# Designing an antibody Fv against the MICAL3 CH domain

The target is the calponin-homology (CH) domain of human [F-actin]-monooxygenase MICAL3.

Target sequence: VARSSKLLGWCQRQTDGYAGVNVTDLTMSWKSGLALCAIIHRYRPDLIDFDSLDEQNVEKNNQLAFDIAEKELGISPIMTGKEMASVGEPDKLSMVMYLTQFYEMFK

Starting Fv, numbered sequentially along each chain: VH: EVQLVQSGAEVKKPGSSVKVSCKASGGTFSDLAISWVRQAPGQGLEWMGGILPISDTANYAQKFQGRVTITADESTSTAYMELSSLRSEDTAVYYCARLSVRSLGIDSWGQGTLVTVSS VL: NFMLTQPHSVSESPGKTVTISCTRSSGNIRRFGVYWYQQRPGSAPTTVIYRGTERPSGVPDRFSGSIDSSSNSASLTISGLKTEDEADYYCQSYDSSLGILVFGGGTKLTVL

In silico complex, binder last:
């Protein structure tokens, strides 16, 4: 059962079935950038070659997702790939603000 | 456009708590992103904290950590800020402000709630 | 954690142009944008600039904002000053590492 919040539950449903992606929170689950890429791929599979991604490429994966979302979906980033790679744990409120834009676009 | 209407002015004694409400109406849609900002007489704006109800997420400025609680009731489109252990320096106008997640800025300010803490 | 520094006050004559600066002490000011709020005495603040350069509907085009990455600062420029522009002006930016809003100390604009 999805719990705690609308946003977390929605994110879990949208990323279900993506290899290497297991969303259990709105912080560490997003660090590698694969979960962001999965959401974009779910709705626009033409924009991301998901199977080519490597979870170890944290900065690259996140920057790719941020750039594609901005250019193709009009979703403005509030963080950078370098910032995601340099922190131990992504800031929850920053992630919530960013993911809410996807939720509002695709819900 | 979103309109934010706050509860009325309060006079409190030191050591007590105050809970200010902020009801959102009009405008676009029900995903509240509400910040609370206070302003002591003759002073600048000071961010206290905020909440994003869609994720049940609240965050607080370090100065207020432990004394402030911010909550939201999505069914009534109302956010609340409760400040405990009041002191005279907590006398201020308390504003709620809606953070627009689409534009990433504040697009609405409440009218303000004066809280006076007098001994 | 960072601070936003604004001049305490500025003044200028009607019809002239004033610029109010807002300097971010650390972190890239361009990445997170700067928001500007006008507060007339006795009133709630109102938003005059989003994200450093954008004006909300209803804000006169004589209000403009800019970002200077080299000095890590933002500026609010008000041209054709009117007496109704006399107010306090606050800049605000977002600290994504802590998920908080940070306000500058405010600038009192006097139109003489």
């Amino acid at each position: 059962v999805a719990r705690s919040s609308k946003l977390l539950g929605w994110c879990q449903r949208q990323t279900d079935g993506y290899a290497g992606v297991n969303v259990t929170d709105l912080t560490m689950s997003w660090k590698s950038g694969l979960a962001l890429c999965a959401i974009i791929h779910r709705y626009r599979p033409d924009l991301i070659d998901f199977d080519s991604l490597d979870e170890q490429n944290v900065e690259k994966n996140n920057q790719l997702a941020f750039d594609i979302a901005e250019k193709e979906l009009g979703i403005s980033p509030i963080m950078t790939g370098k910032e995601m790679a340099s922190v131990g744990e992504p800031d929850k409120l920053s992630m919530v603000m960013y993911l809410t834009q996807f939720y509002e676009m695709f819900k | 456009e979103v309109q934010l209407v706050q509860s009325g002015a309060e006079v409190k004694k030191p050591g007590s708590s105050v809970k200010v409400s902020c009801k959102a109406s009009g405008g676009t849609f029900s995903d509240l992103a509400i910040s609370w900002v206070r302003q002591a007489p003759g002073q600048g704006l000071e961010w206290m904290g905020g909440i994003l109800p869609i994720s049940d997420t609240a965050n607080y400025a370090q100065k207020f950590q432990g004394r402030v609680t911010i909550t939201a009731d999505e069914s009534t489109s109302t956010a609340y800020m409760e400040l405990s252990s009041l002191r005279s320096e907590d006398t201020a106008v308390y504003y709620c402000a809606r953070l627009s997640v689409r534009s990433l800025g504040i697009d609405s300010w409440g009218q303000g709630t004066l809280v006076t803490v007098s001994s | 954690n960072f601070m936003l520094t604004q001049p305490h006050s500025v003044s200028e004559s009607p019809g002239k142009t004033v610029t109010i600066s807002c300097t971010r002490s650390s972190g890239n000011i361009r990445r997170f944008g700067v928001y500007w709020y006008q507060q007339r005495p006795g009133s709630a603040p109102t938003t005059v600039i989003y994200r450093g350069t954008e004006r909300p509907s209803g804000v006169p085009d004589r209000f403009s904002g800019s970002i200077d990455s080299s000095s890590n600062s933002a500026s609010l420029t008000i041209s054709g000053l009117k007496t109704e522009d006399e107010a306090d002006y606050y800049c605000q930016s977002y600290d994504s590492s802590l998920g908080i809003l940070v306000f500058g100390g405010g600038t009192k604009l006097t139109v003489l």

All structures and binding effects described here are computed, not measured.

## CDR-H2 and CDR-L3

Design 1 makes the edit heavy S55A in CDR-H2. What this does is boost predicted binding. The starting Fv has no reliable pose, whereas heavy A55 now rests against target L7 and V96. A methyl group probably suits this nonpolar pair better than a hydroxyl does. Design 1 becomes the parent sequence, on which further edits are made.

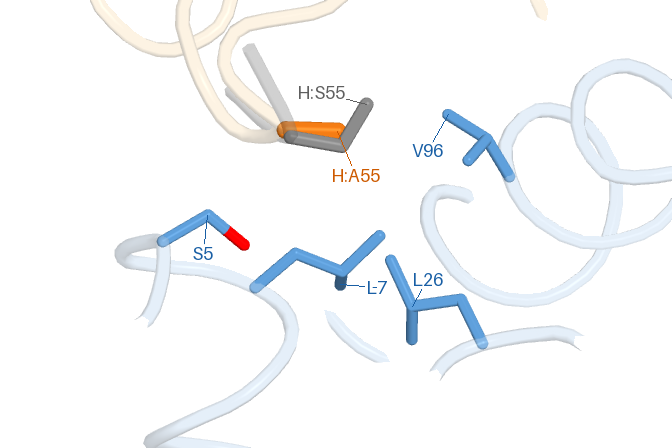
Heavy S55A, with the old side chain gray, the new one orange, and target S5, L7, L26 and V96 blue. Here and below, any dashes link polar atoms that lie close in one sampled model; a bond that most other predictions lack is treated as absent in the text.

Design 2 carries light S97N in CDR-L3, and its predicted affinity is about level. Neither serine nor asparagine keeps a steady contact with the target, which may explain the indifference. Elsewhere, contacts gained with target R3 and S4 accompany losses at heavy L52 and I54. The parent sequence stays.

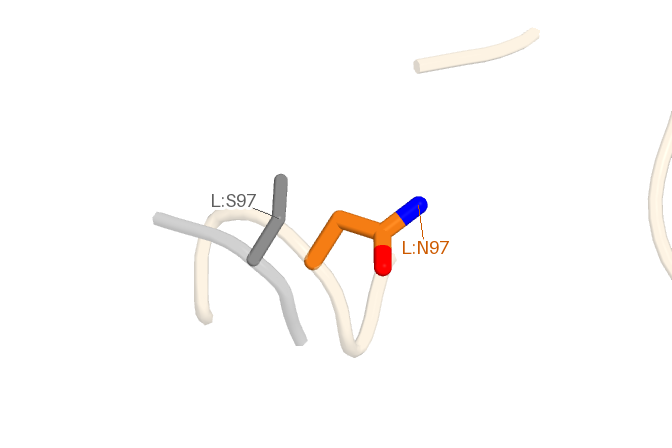
Light S97N, with no target residue near enough to draw.

With light G99R + I100A in design 3, predicted binding worsens. Light G99 only grazes target L93, while the arginine lies against it, forms a salt bridge with target D91 and hydrogen-bonds to target S94. Light position 100 has no lasting contact either way. However, heavy I54 loses its backbone hydrogen bond to target K6, and heavy A55 and L99 lose packing. These losses may outweigh the gains, and both edits are dropped.

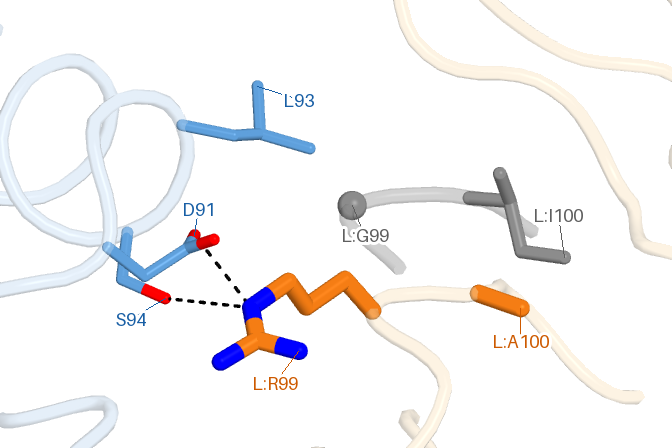
Light G99R + I100A with target D91, L93 and S94.

## CDR-H1 and the tip of CDR-H2

Design 4 combines heavy D31P + A55L, whose effect is to reduce predicted binding sharply. In the parent sequence, heavy D31 of CDR-H1 forms a salt bridge with target K107, and heavy A55 meets target L7 and V96. No reliable pose remains. Proline removes the charge and leucine adds bulk, so either could be responsible. Neither is kept.

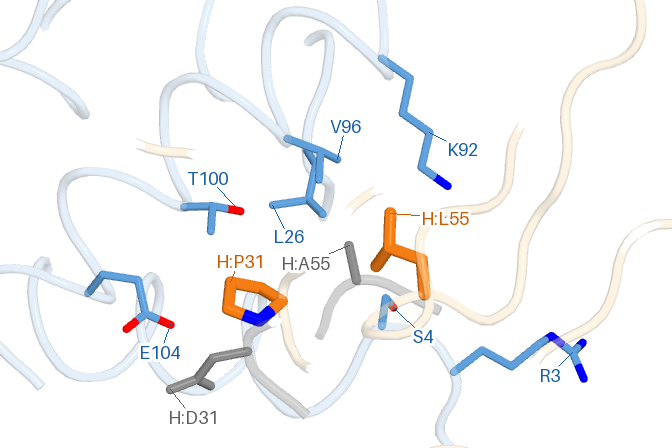
Heavy D31P + A55L with target residues including L26, V96, T100 and E104.

For design 5, heavy A55W, predicted affinity is down. Tryptophan keeps contact with target L7, trades V96 for K6 and Y103, and hydrogen-bonds to target T100. The pose shifts, apparently to accommodate the ring, and breaks both the heavy D31 salt bridge and the hydrogen bond from heavy S30 to target K6. Alanine stays.

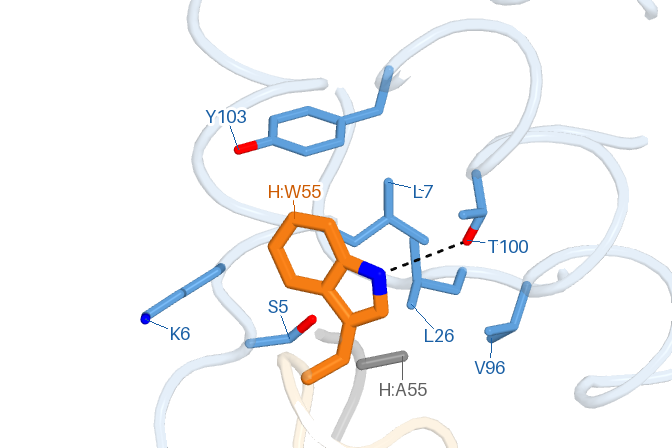
Heavy A55W with target residues including K6, L7, V96, T100 and Y103.

Predicted binding with heavy D31K + A55R, design 6, worsens greatly, and the Fv cannot be placed with confidence. Lysine reverses the charge facing target K107, while arginine brings a long, charged side chain to nonpolar target L7 and V96. Both are plausible liabilities, but this design cannot separate them. It is set aside.

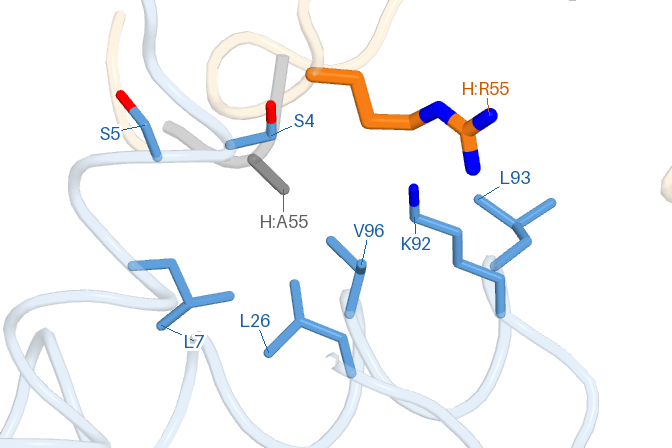
Heavy A55R with target residues including L7, L26, L93 and V96.

What heavy I54H does in design 7 is cut predicted binding severely. Heavy I54 nestles against target K6, L7 and Y103, and its backbone hydrogen-bonds to the backbone of the first two. Histidine gives no dependable pose, which suggests that the branched, nonpolar side chain helps seat this backbone pairing. Isoleucine stays.

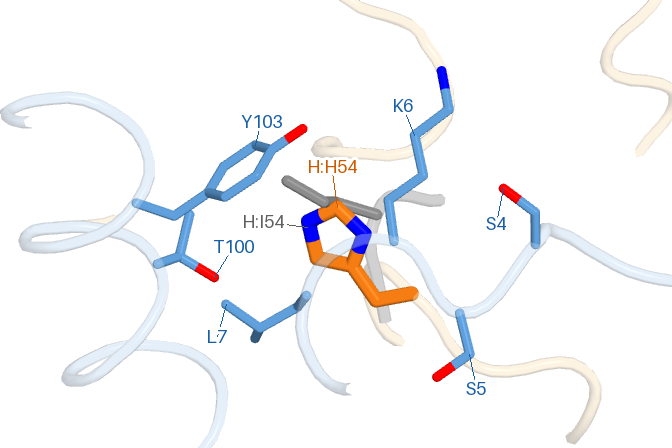
Heavy I54H with target residues including K6, L7 and Y103.

Design 8, heavy D31Y + light G99M, registers a fall in predicted affinity. Tyrosine replaces the salt bridge to target K107 with a hydrogen bond and spreads over target T100, Y103 and E104. Methionine reaches target K92, where glycine brushed L93. The pose shifts, and heavy L52 leaves target V96 and M97. The added packing seems not to repay these losses, and neither edit is kept.

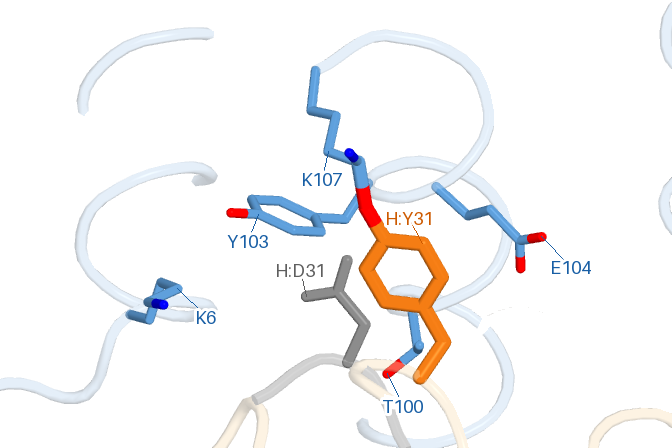
Heavy D31Y with target K6, T100, Y103, E104 and K107.

## The heavy loops along the helix bearing target M97

Design 9 pairs heavy L52F + L99F, in CDR-H2 and CDR-H3 respectively. Together they boost predicted binding greatly. Heavy F52 keeps the leucine's contacts with target V96 and M97 and adds L93, while heavy F99 meets target M97 as before. Aromatic rings often pack well on methionine, although this design alone cannot apportion the credit. It becomes the parent sequence.

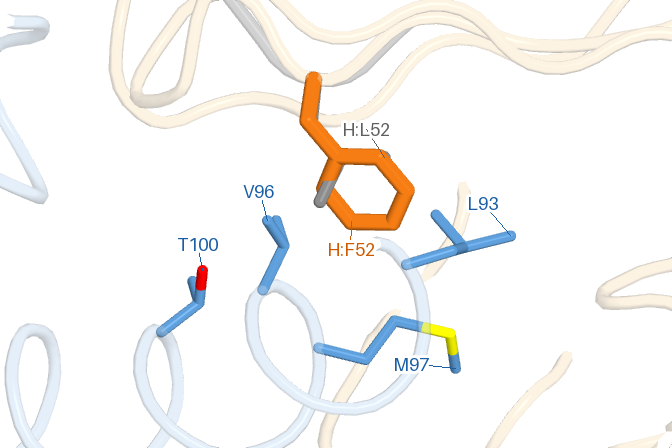
Heavy L52F with target L93, V96, M97 and T100.

For design 10, heavy F52R + R102Y, predicted affinity is far down. In the parent sequence, heavy F52 covers target L93, V96 and M97, while heavy R102 merely skims target Q101 and E104. The edited Fv has no trustworthy pose. A charge on the nonpolar patch is a likely cause, though the tyrosine may contribute. Both edits are discarded.

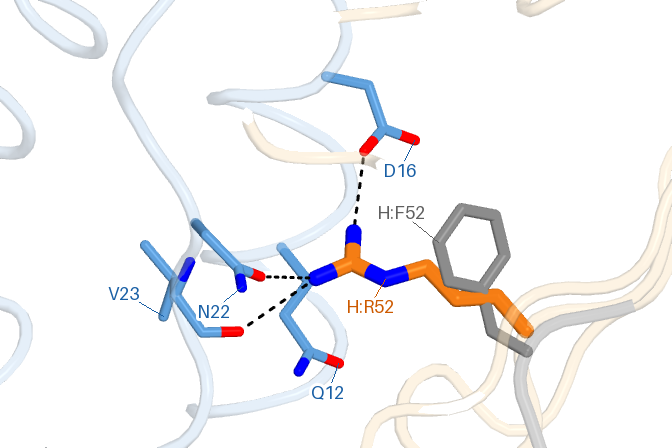
Heavy F52R, with the old binder laid onto the new pose, beside target Q12, D16, N22 and V23.

Predicted binding with heavy D31K alone, design 11, worsens steeply. In the parent sequence, the aspartate forms salt bridges with both target K6 and K107 and hydrogen-bonds to target Y103. Lysine instead lies against target E104, with its positive charge close to target K107. Exchanging two attractions for a repulsion probably explains the loss. Aspartate stays.

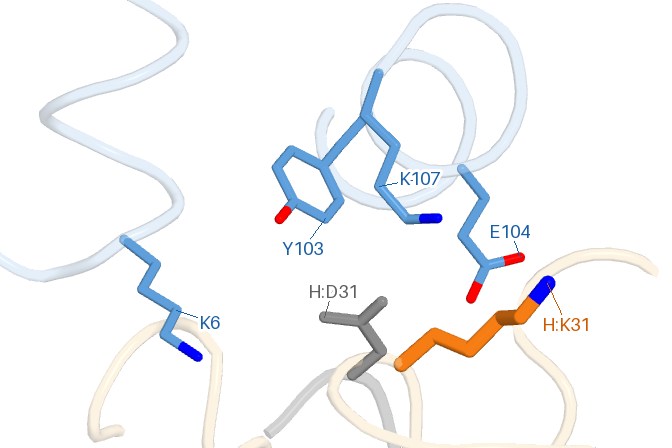
Heavy D31K with target K6, Y103, E104 and K107.

Design 12 introduces heavy F52I + A55Y, which greatly reduce predicted binding. The original residues together cover target L7, L93, V96 and M97, but their replacements yield no reliable pose. Because one edit removes a ring and the other adds one, the cause is ambiguous. The parent sequence stands.

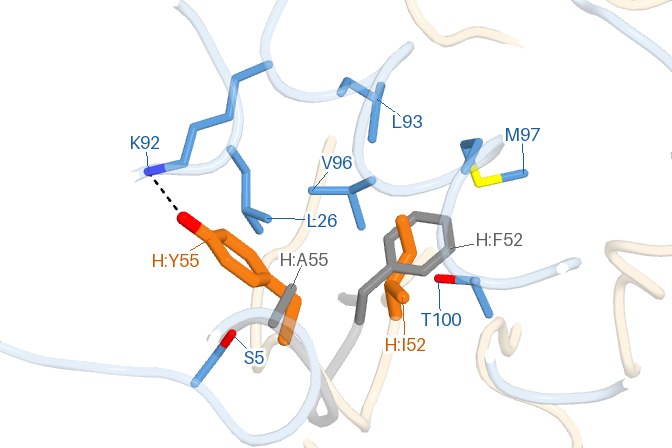
Heavy F52I + A55Y with target residues including L26, L93, V96 and M97.

Design 13 isolates heavy A55Y, and predicted affinity again drops far. Alanine's fit against target L7 and V96 gives way to an uncertain pose, so this edit is enough to account for design 12. Crowding is a reasonable inference, but shape must also matter, since the larger tryptophan retains a pose in the earlier parent sequence. Alanine stays.

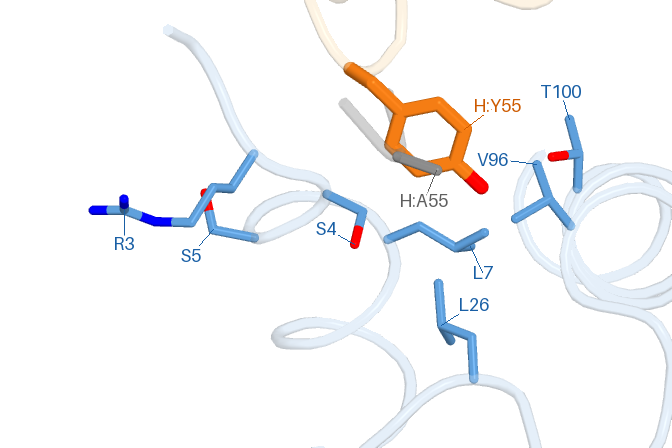
Heavy A55Y with target residues including L7, L26, V96 and T100.

Predicted binding with heavy F52L, design 14, roughly holds. The restored leucine touches only target M97, giving up L93 and V96 at little apparent cost. This sequence differs from design 1 only by heavy L99F, which therefore appears to supply most of the gain in design 9. The contacts do not show why, since both heavy L99 and F99 meet target M97. The parent sequence keeps heavy F52.

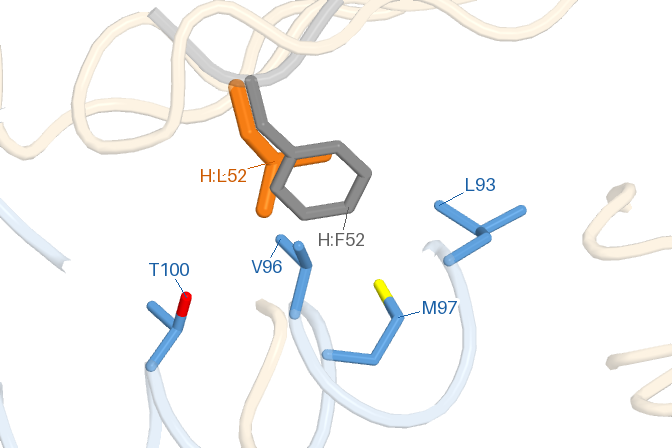
Heavy F52L with target L93, V96, M97 and T100.

## Heavy positions 53 and 31

What heavy P53L in CDR-H2 does in design 15 is raise predicted binding. Neither residue steadily touches the target, and heavy L104 even loses its contact with target I78, so the contacts do not explain the gain. Removing proline might let the loop settle more favorably. Design 15 becomes the parent sequence.

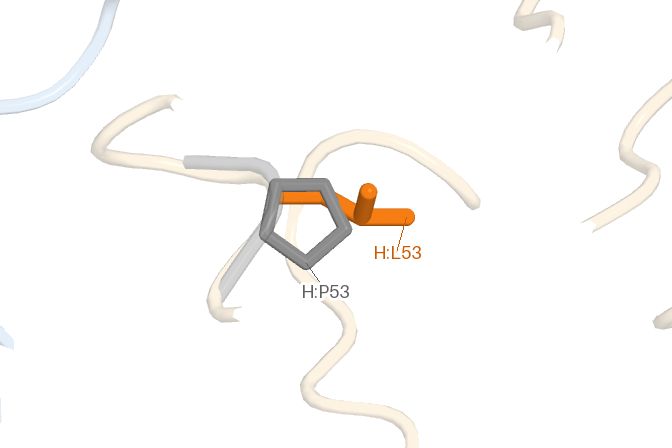
Heavy P53L, with no target residue near enough to draw.

With heavy D31Y in design 16, predicted binding worsens greatly. Tyrosine preserves the hydrogen bond and packing with target Y103, rests against target K107 and removes a like charge near target E104. Yet it forfeits the salt bridges to target K6 and K107. Together with design 11, this suggests that the negative charge is what counts. The edit is dropped.

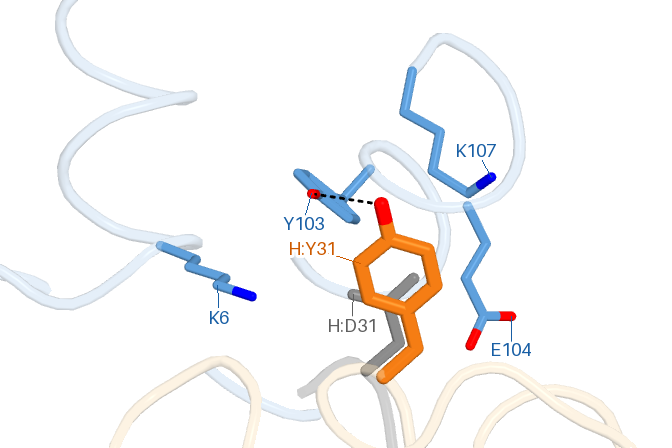
Heavy D31Y with target K6, Y103, E104 and K107.

## The whole interface

The best overall is design 15, carrying heavy L52F + P53L + S55A + L99F. Its interface is modelled with confidence, and its predicted binding is far better than that of the starting Fv.

Final sequence: VH: EVQLVQSGAEVKKPGSSVKVSCKASGGTFSDLAISWVRQAPGQGLEWMGGIFLIADTANYAQKFQGRVTITADESTSTAYMELSSLRSEDTAVYYCARFSVRSLGIDSWGQGTLVTVSS VL: NFMLTQPHSVSESPGKTVTISCTRSSGNIRRFGVYWYQQRPGSAPTTVIYRGTERPSGVPDRFSGSIDSSSNSASLTISGLKTEDEADYYCQSYDSSLGILVFGGGTKLTVL

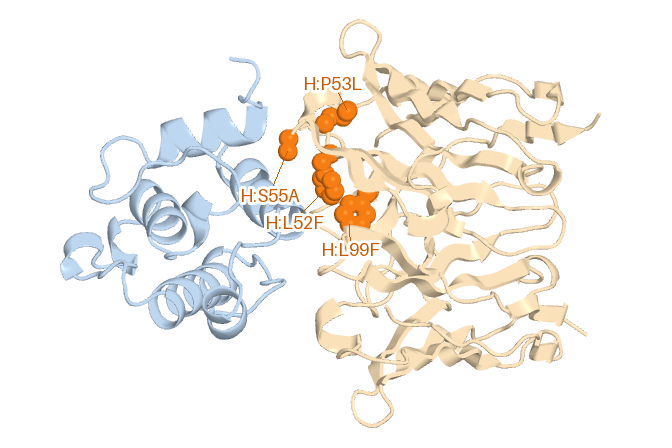
The final complex, with the target pale blue, the binder pale orange and the side chains that differ from the start as orange spheres.

The predictions favor a binder that combines a negative charge with a fitted nonpolar surface. Aspartate at heavy 31 pairs with target K6 and K107, supported by a hydrogen bond from heavy S30 to target K6. Isoleucine at heavy 54 sits at the backbone pairing with target K6 and L7, and a small alanine at heavy 55 fits against target L7 and V96.

Around target M97, they favor phenylalanine at heavy 99 and either phenylalanine or leucine at heavy 52, with light Y94 also in contact. Leucine is preferred to proline at heavy 53.

They disfavor losing the charge at heavy 31, histidine at heavy 54, bulky residues at heavy 55 and probably a charge at heavy 52. New contacts from CDR-L3 bring no predicted benefit in designs that give up these central interactions.